The binder covers a helical face of the target, the lactose/cellobiose transporter subunit IIA of the bacterial phosphotransferase system (PTS), here from Enterobacterales. This face mixes acidic and basic side chains with small polar residues and a few greasy ones, so a good partner has to match charge and shape together. The binder is a nanobody, a single antibody domain that reaches its target through three loops, CDR1 to CDR3. Structures and binding outcomes alike are computed here, not measured.

Target sequence: MTTATALDLEEIVLSIIVNAGEARSQSLQALSLAGEGNLVEARARLSAAELALREAHKTQTRLIEDEARGIHHPVSLLMIHAQDHLMNAITINDLVSIQIKKYA

Starting binder sequence: EVQLVESGGGLVQPGGSLRLSCAASGRTFSDYTMGWFRQAPGQEREFVALIIRYGDDTDYSDSAKGRFTISRDNAKNTVYLQMNSLKPEDTGVYFCAASDSALGDFDYWGQGTQVTVSS

In silico complex, binder last:
């Protein structure tokens, strides 16, 4: 998508927020499950979370690449909020991934 | 760090199949999201497939969906790319890559294996 309409941008923002929120929740639950000895489910939750985050990040990467080519998309507080959620969820996923190794 | 060595490339006719292998050494293989990328001469390297660490969820490029299957065997520290219904446009050097971050960056790369699809 080289240029997004207002409707498309709203859907992109919402998708990022929802996916990031779900991934954050799954990552934190994976840590809890690991602590309870359920490493199989913990790993499955963490894997699903990472896939969702990678998908959401692709959309953001495309927008950044557009801007480098001179195609500017509107910046809104909702987009900034979505970006914050995405980066936080990625960081939490990475940290939990490291911590889960301790329960092996 | 992880070291990656690809194998299984070769010359194949259109419609044929190949199975690529990527052997990993060094750190625990299961801690890495593994991917396959390819590069034709004069082209940018492009994503083909990945398999997420831990739970084996996968993702594919549009060109790979339905024809290619990524899989891995953690006991053998090996990731595979089964390529079916090969086309001339699949020709290129195929690289195995590894990532230990959900950011999507692949920091570890093999040297590649040549796949040529030609009659």
């Amino acid at each position: 998508m080289t240029t997004a309409t207002a409707l498309d941008l709203e859907e992109i923002v919402l998708s990022i927020i929802v996916n990031a929120g779900e991934a954050r929740s799954q990552s934190l639950q994976a840590l809890s499950l690991a602590g309870e000895g359920n490493l199989v489910e913990a790993r499955a939750r963490l894997s699903a979370a990472e896939l969702a985050l990678r998908e959401a990040h692709k959309t953001q990467t495309r927008l950044i690449e557009d801007e480098a080519r001179g195609i500017h998309h509107p910046v809104s507080l909702l987009m900034i909020h979505a970006q914050d959620h995405l980066m936080n969820a990625i960081t939490i996923n990475d940290l939990v991934s490291i911590q889960i190794k301790k329960y092996a | 760090e992880v070291q990656l060595v690809e194998s299984g490339g070769g010359l194949v006719q259109p419609g044929g199949s190949l199975r690529l292998s990527c052997a990993a050494s060094g750190r625990t293989f299961s801690d890495y999201t593994m991917g396959w990328f390819r590069q034709a001469p004069g082209q940018e390297r492009e994503f083909v497939a990945l398999i997420i660490r831990y739970g084996d969820d996968t993702d594919y490029s549009d060109s790979a969906k339905g024809r290619f299957t990524i899989s891995r065997d953690n006991a053998k520290n090996t990731v595979y790319l089964q390529m079916n219904s090969l086309k001339p446009e699949d020709t290129g050097v195929y690289f195995c890559a590894a990532s230990d971050s959900a950011l999507g960056d692949f920091d570890y790369w093999g040297q590649g294996t040549q796949v040529t699809v030609s009659s």

Residues are numbered sequentially along each chain, not by an antibody scheme. In the starting model, CDR1 places the binder's D31 against the target's K101 and T33 against E50 and R54. In CDR2, I52 packs against S47, E50 and L51, while R53 forms salt bridges with E50 and D94. In CDR3, S99 and S101 hydrogen-bond around R54 and D94, A102 sits against E50 and N93, and L103 packs on I90. This starting design is the first parent sequence.

## Trial 1: Y54D

The mutation is Y54D, in CDR2. In the parent sequence, the binder's Y54 lays its ring against the target's R43, L46 and S97.

The Y54D change is predicted to help, and the variant becomes the new parent sequence. D54 still packs on L46, but now hydrogen-bonds to S97 and forms a salt bridge with K101. The likely reason is charge: a short acidic side chain suits a lysine better than a neutral ring does.

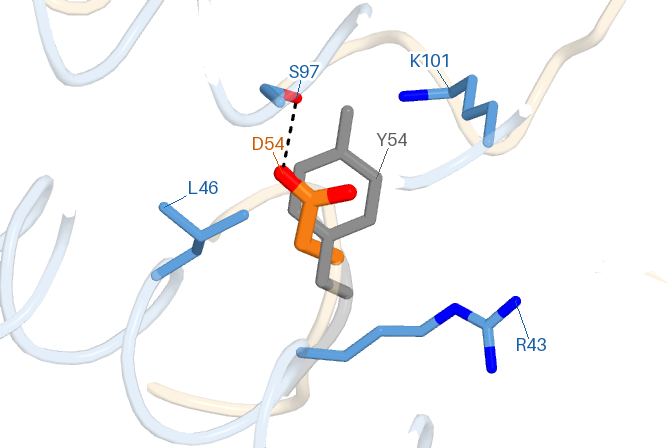
Close-up of Y54D, with the old side chain in gray, the new one in orange and the target's R43, L46, S97 and K101 in blue. In every panel, a dashed line is a polar contact in that particular model; the text counts only contacts that most of the models share.

## Trial 2: R53G + S99T

Two mutations arrive together. The binder's R53, in CDR2, packs on the target's E50 and pairs with both E50 and D94. S99, in CDR3, hydrogen-bonds to R54.

The modeled complex suggests that R53G + S99T, versus the parent sequence, loosens binding to the target by a wide margin, so the parent stays. The model settles on no dependable arrangement, which leaves no new contacts to read. Glycine has no side chain to answer two acidic residues, a plausible cause, though the pairing hides what S99T contributes.

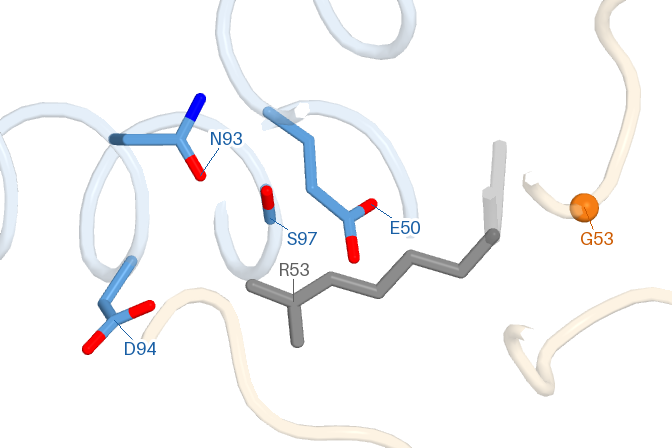
Close-up of R53G, with the target's E50, N93, D94 and S97.

## Trial 3: S99R + G104N

Both mutations are in CDR3. The binder's S99 again hydrogen-bonds to the target's R54, and G104 only grazes that same arginine.

When introduced into this binder, S99R + G104N is predicted to impair binding to the target severely. The parent sequence is unchanged. No trustworthy pose emerges, so the contacts cannot explain the drop. One inference is that R99 brings a second positive charge, and much more bulk, to a spot beside R54.

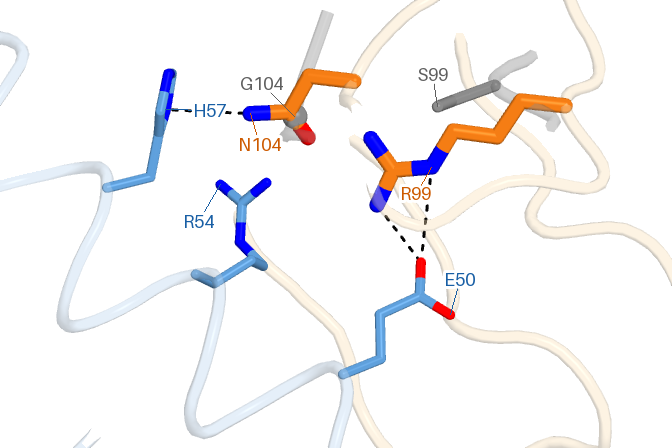
Close-up of S99R and G104N, with the target's E50, R54 and H57.

## Trial 4: D57Y + S101P

D57, in the binder's CDR2, hydrogen-bonds to the target's S47 through both side chain and backbone, and its side chain also reaches the backbone of A48. S101, in CDR3, hydrogen-bonds to R54 through its backbone and also to D94. The mutations are D57Y and S101P.

For the D57Y + S101P variant, predicted affinity for the target relative to the parent sequence falls far, and the mutations are dropped. The new side chains have no reliable placement. Proline lacks the backbone N–H of other residues and tyrosine is much larger than aspartate; either could disturb this region, and the trial does not separate them.

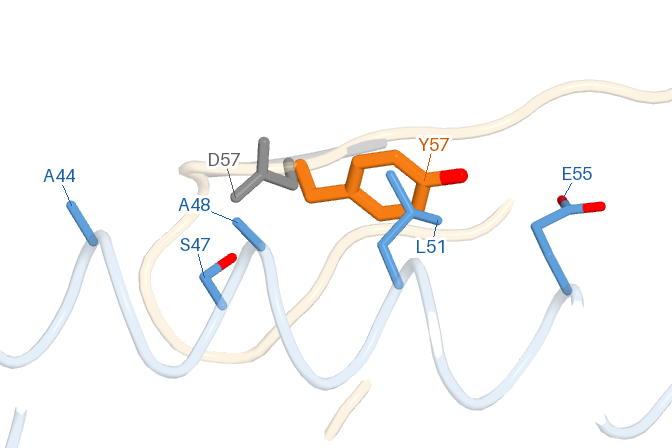
Close-up of D57Y, the variant laid onto the earlier design's pose, with the target's A44, S47, A48, L51 and E55.

## Trial 5: I52Y + G55D

Both mutations are in CDR2. The binder's I52 packs against the target's S47, E50 and L51, while G55 lies lightly against R43 and S47.

The I52Y + G55D change is predicted to hurt, and greatly; the parent sequence carries on as before. The modeled interface is too uncertain to show where either new residue goes. Both replacements are bulkier than the originals, so crowding is a reasonable guess, but not one the model can confirm.

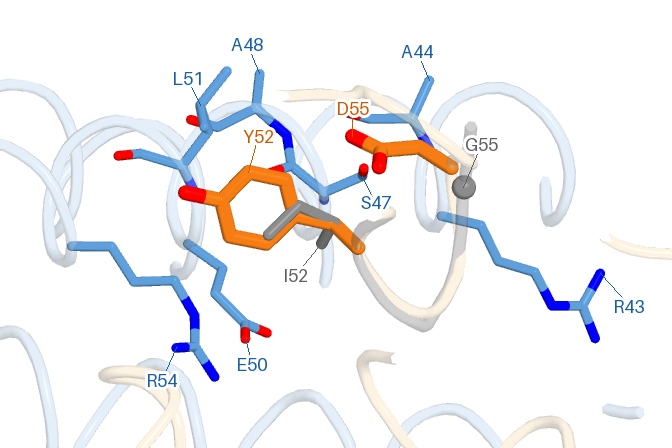
Close-up of I52Y and G55D, the variant laid onto the earlier design's pose, with the target's R43, A44, S47, A48, E50, L51 and R54.

## Trial 6: M34I + L50Q

The binder's M34, in CDR1, has no steady contact with the target. L50, at the start of CDR2, lightly touches the target's L51 and R54. The mutations are M34I and L50Q.

The modeled complex suggests that M34I + L50Q, versus the parent sequence, tightens binding to the target, and the pair is carried forward. I34 still makes no steady contact and Q50 touches the same two residues as lightly as before. The one listed gain is elsewhere, a hydrogen bond from the backbone of the binder's D56 to S47. The contacts do not really explain the improvement, nor show which mutation matters.

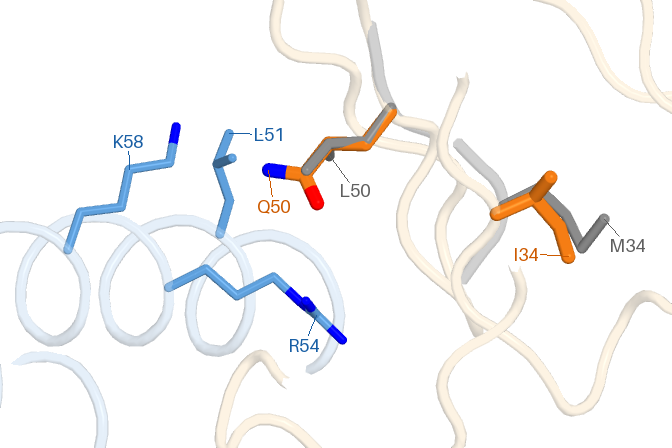
Close-up of L50Q and M34I, with the target's L51, R54 and K58.

## Trial 7: D57L + G104Y

In the new parent sequence, the binder's D57 keeps its hydrogen bonds to the target's S47 and to the backbone of A48. G104 now hydrogen-bonds to R54 through its backbone. The mutations are D57L and G104Y.

When introduced into this binder, D57L + G104Y is predicted to impair binding to the target, and the parent stays in place. Y104 gains plenty, packing on E50, L53, R54 and I90 and hydrogen-bonding to N93, while L57 packs on S47 and L51. Yet salt bridges from D31 to K101 and from R53 to D94 disappear, as does D54's hydrogen bond to S97. The large ring may win its contacts by shifting the rest of the interface.

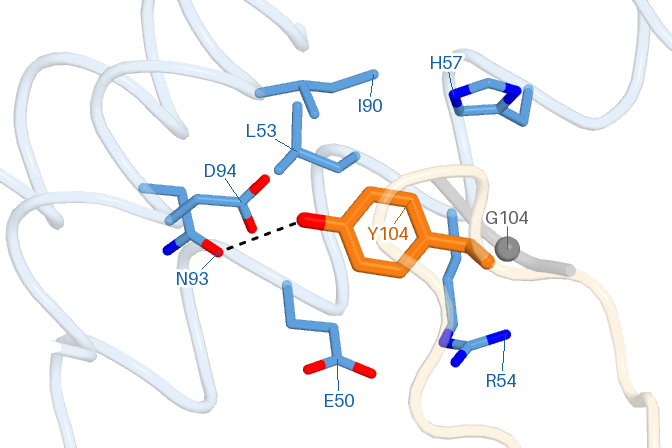
Close-up of G104Y, with the target's E50, L53, R54, H57, I90, N93 and D94.

## Trial 8: D57L

Here D57L stands alone, replacing the same aspartate and its hydrogen bonds to the target's S47 and A48.

For the D57L variant, predicted affinity for the target relative to the parent sequence stays about level, so the parent is kept. L57 packs on S47, A48 and L51, and the backbone of the binder's R53 gains a hydrogen bond to S47, while D59 loses its salt bridge with K58. Greasy packing appears to repay the lost polar contacts. Since D57L alone is neutral, the deficit in trial 7 points to G104Y in that setting.

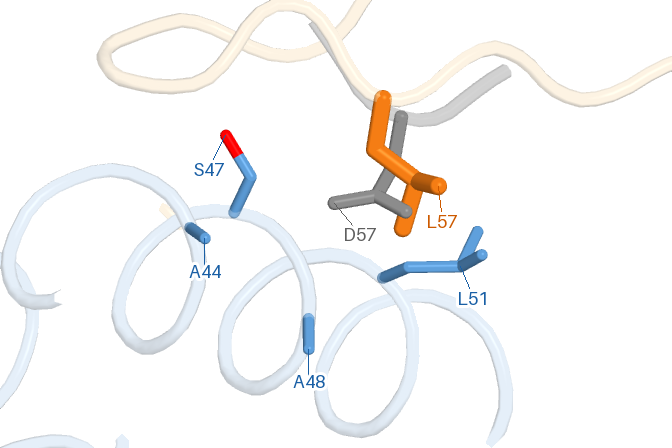
Close-up of D57L, with the target's A44, S47, A48 and L51.

## Trial 9: D57L + S99G

D57L returns with S99G, which removes the side chain that hydrogen-bonds to the target's R54.

The D57L + S99G change is predicted to do essentially nothing, and the parent sequence stands. L57 packs as it does in trial 8, G99 makes no steady contact, and the backbones of the binder's I52 and R53 both hydrogen-bond to S47. The S99 hydrogen bond therefore looks dispensable, at least alongside L57.

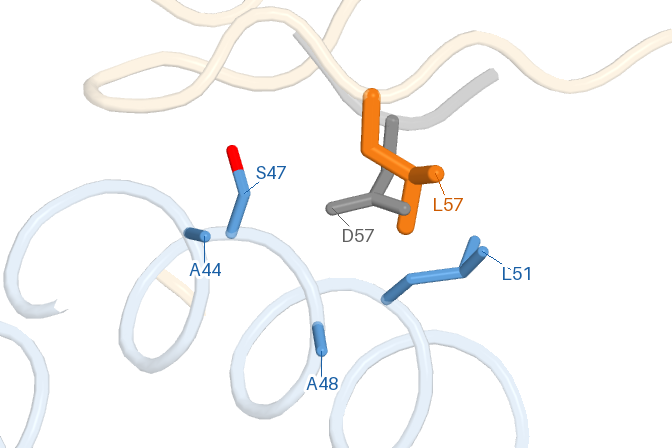
Close-up of D57L, with the target's A44, S47, A48 and L51.

## Trial 10: T58P + G104Y

The binder's T58, in CDR2, barely reaches the target's L51. G104 hydrogen-bonds to R54 through its backbone. The mutations are T58P and G104Y.

The modeled complex suggests that T58P + G104Y, versus the parent sequence, greatly loosens binding to the target; neither mutation is kept. No firm pose remains to compare. The bulk of Y104 is again a candidate cause, but T58P is untested by itself.

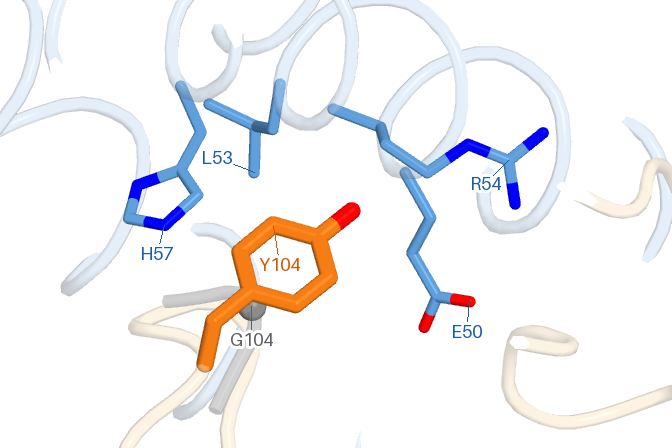
Close-up of G104Y, with the target's E50, L53, R54 and H57.

## Trial 11: D57L + T58P

These neighboring CDR2 mutations replace the binder's D57, with its hydrogen bonds to the target's S47 and A48, and T58, which only brushes L51.

When introduced into this binder, D57L + T58P is predicted to improve binding to the target, and the variant becomes the parent sequence. L57 packs on S47 and L51, while P58 makes no steady contact. The backbones of R53 and G55 now hydrogen-bond to S47; D56 loses its bond there and D59 its salt bridge with K58. With D57L neutral alone, the gain seems to need T58P. Proline restricts the backbone, which may favor this loop shape.

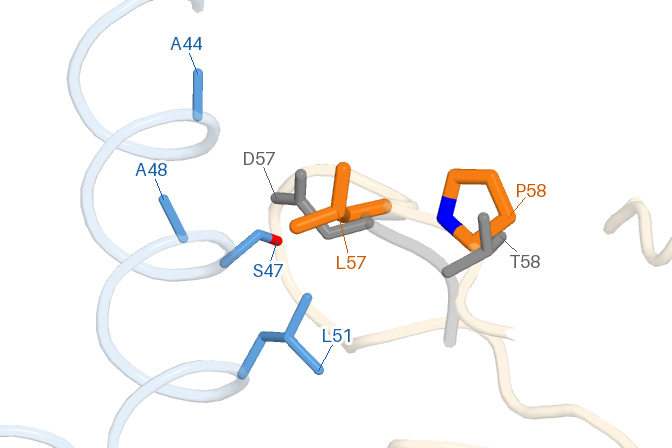
Close-up of D57L and T58P, with the target's A44, S47, A48 and L51.

## Trial 12: D56T + F106Y

The binder's D56, in CDR2, now barely meets the target's S47. F106, in CDR3, packs on R54. The mutations are D56T and F106Y.

For the D56T + F106Y variant, predicted affinity for the target relative to the parent sequence falls sharply, and the parent is retained. T56 has no steady contact and Y106 only skims R54. The binder's D54 no longer packs on R43, and G55 loses its backbone-to-backbone hydrogen bond with that residue. Tyrosine's added hydroxyl may sit less comfortably here than plain phenylalanine, but D56T could share the blame.

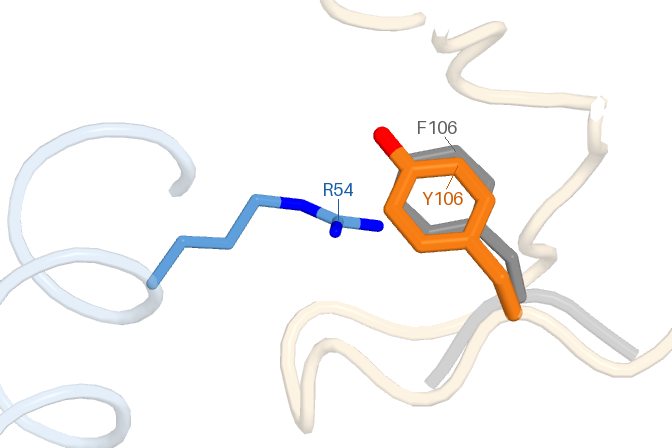
Close-up of F106Y, with the target's R54.

## Trial 13: Q50K + D100Y

The binder's Q50 lightly touches the target's L51 and R54, and D100, in CDR3, comes just within reach of D94. The mutations are Q50K and D100Y.

The Q50K + D100Y change is predicted to hurt badly, so the parent sequence holds. The model offers no pose worth interpreting. Like charges repel, so a lysine near R54 is one likely problem; the part played by Y100 is unknown.

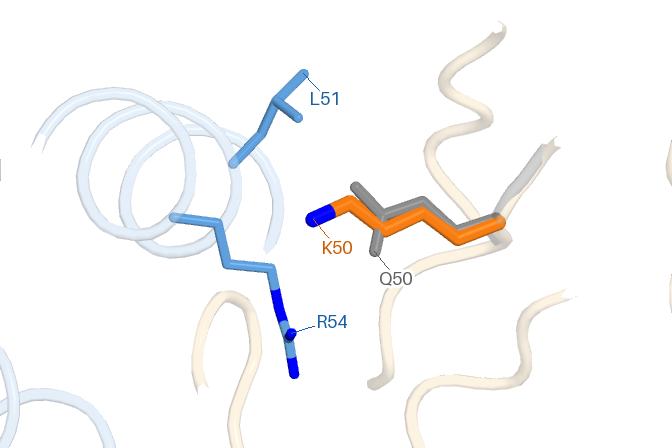
Close-up of Q50K, the variant laid onto the earlier design's pose, with the target's L51 and R54.

## Trial 14: L57F + G104R

The binder's L57 packs on the target's S47 and L51, and G104 hydrogen-bonds to R54 through its backbone. The mutations are L57F and G104R.

The modeled complex suggests that L57F + G104R, versus the parent sequence, loosens binding to the target by a large margin, and the parent remains. F57 packs on S47 and A48 but loses L51. R104 merely grazes R54, D54 loses its salt bridge with K101, and A102 no longer packs on N93. Repulsion between R104 and R54 is a likely contributor, though L57F is not cleared.

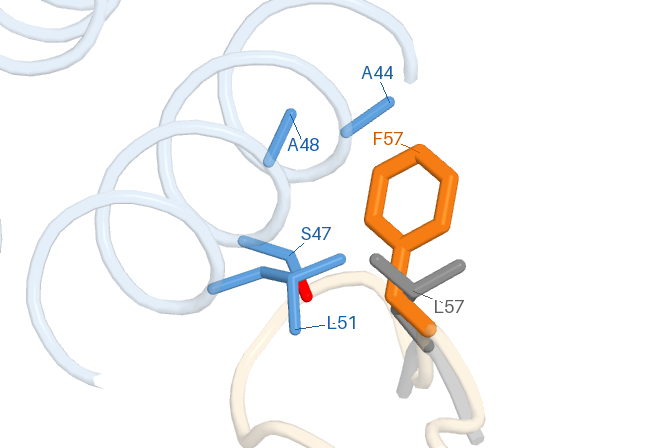
Close-up of L57F, with the target's A44, S47, A48 and L51.

## Trial 15: R53T + G104D

The binder's R53 forms salt bridges with the target's E50 and D94, and its backbone hydrogen-bonds to S47. G104 keeps its backbone hydrogen bond to R54. The mutations are R53T and G104D.

When introduced into this binder, R53T + G104D is predicted to impair binding to the target drastically, and both mutations are set aside. T53 makes only faint contact with S47 and E50, D104 touches R54 and H57 just as weakly, and A102 loses its contacts with N93 and D94. Threonine carries no charge to offer E50 and D94, which probably accounts for part of the loss.

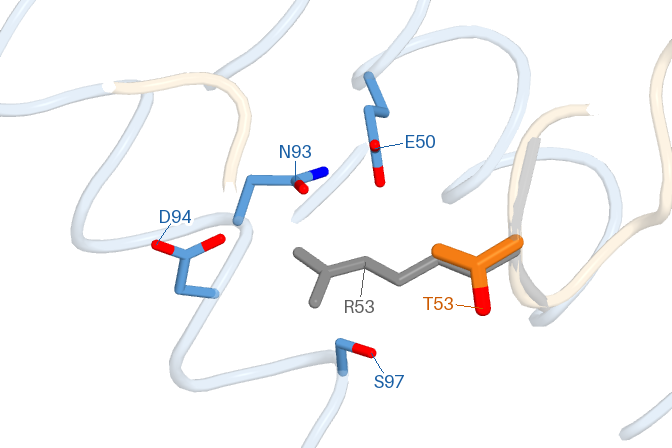
Close-up of R53T, with the target's E50, N93, D94 and S97.

## Trial 16: Q50Y + G55T

The binder's Q50 lightly touches the target's L51 and R54. G55 hydrogen-bonds through its backbone to R43 and S47. The mutations are Q50Y and G55T.

For the Q50Y + G55T variant, predicted affinity for the target relative to the parent sequence drops steeply, and the parent is unchanged. Y50 packs on R54, T55 packs on R43 and S47 and hydrogen-bonds to S47, and the binder's F47 reaches K58. In exchange, G55's backbone bonds vanish, and D54 loses R43, L46 and S97. The added bulk may push CDR2 out of register, though the two mutations cannot be separated.

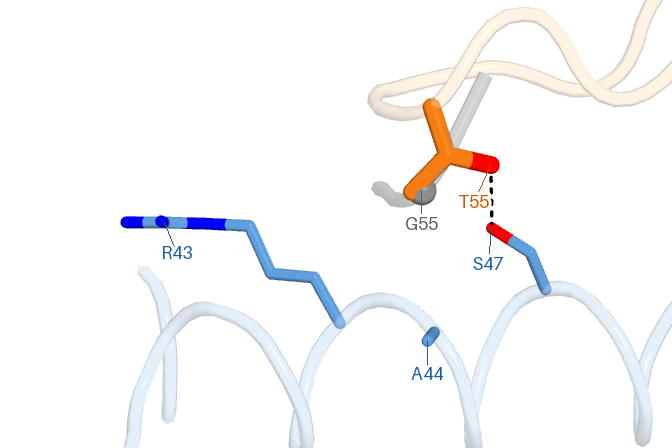
Close-up of G55T, with the target's R43, A44 and S47.

## The resulting design and what the target wants

The overall best is the variant from trial 11, which carries M34I, L50Q, Y54D, D57L and T58P. It is predicted to bind far better than the starting design, with moderate confidence in its modeled interface.

Final binder sequence: EVQLVESGGGLVQPGGSLRLSCAASGRTFSDYTIGWFRQAPGQEREFVAQIIRDGDLPDYSDSAKGRFTISRDNAKNTVYLQMNSLKPEDTGVYFCAASDSALGDFDYWGQGTQVTVSS

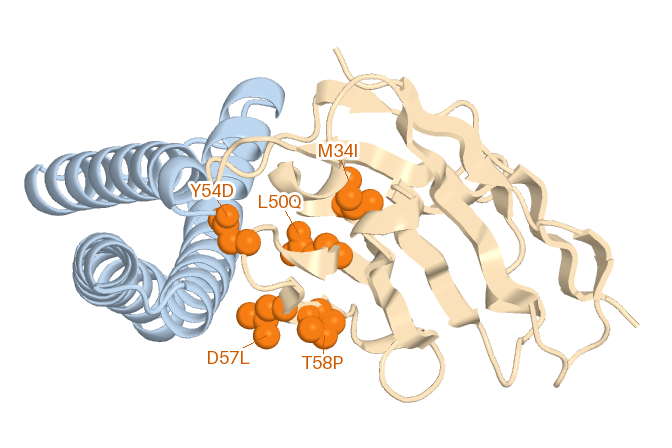
The whole final complex, with the target in pale blue, the binder in pale orange and the side chains that differ from the start as orange spheres.

The predictions favor a binder that answers this surface charge for charge. Near the target's K101 they favor acidic side chains, supplied by D31 and D54. Opposite E50 and D94 they favor a basic one, R53; both variants lacking it fall far, though each carries a second mutation.

Around S47 and L51, position 57 accepts a medium-sized greasy leucine as readily as the original aspartate, while tyrosine and phenylalanine appear only in failing pairs. Proline at 58 looks useful beside L57, but not in the pair with Y104. G55 is best left small, since both larger replacements come with steep predicted losses, again in pairs.

Near R54, the predictions favor compact residues and no added positive charge. G104 is the clearest case: tyrosine, asparagine, arginine and aspartate all accompany losses, and the tyrosine result is the best isolated. S99 can apparently shrink to glycine beside L57, whereas threonine and arginine there occur only in failing pairs. At position 50, glutamine serves better than lysine or tyrosine, with the same caution about partners. F106 packs on R54 and is best kept.

A102 and L103 also carry contacts, to E50, L53 and N93 and to H57, M87 and I90, but neither is varied, so their importance is inferred from the model alone. The broader lesson is that new contacts do not guarantee a better predicted binder: Y104 and Y50 both gain packing while contacts elsewhere give way.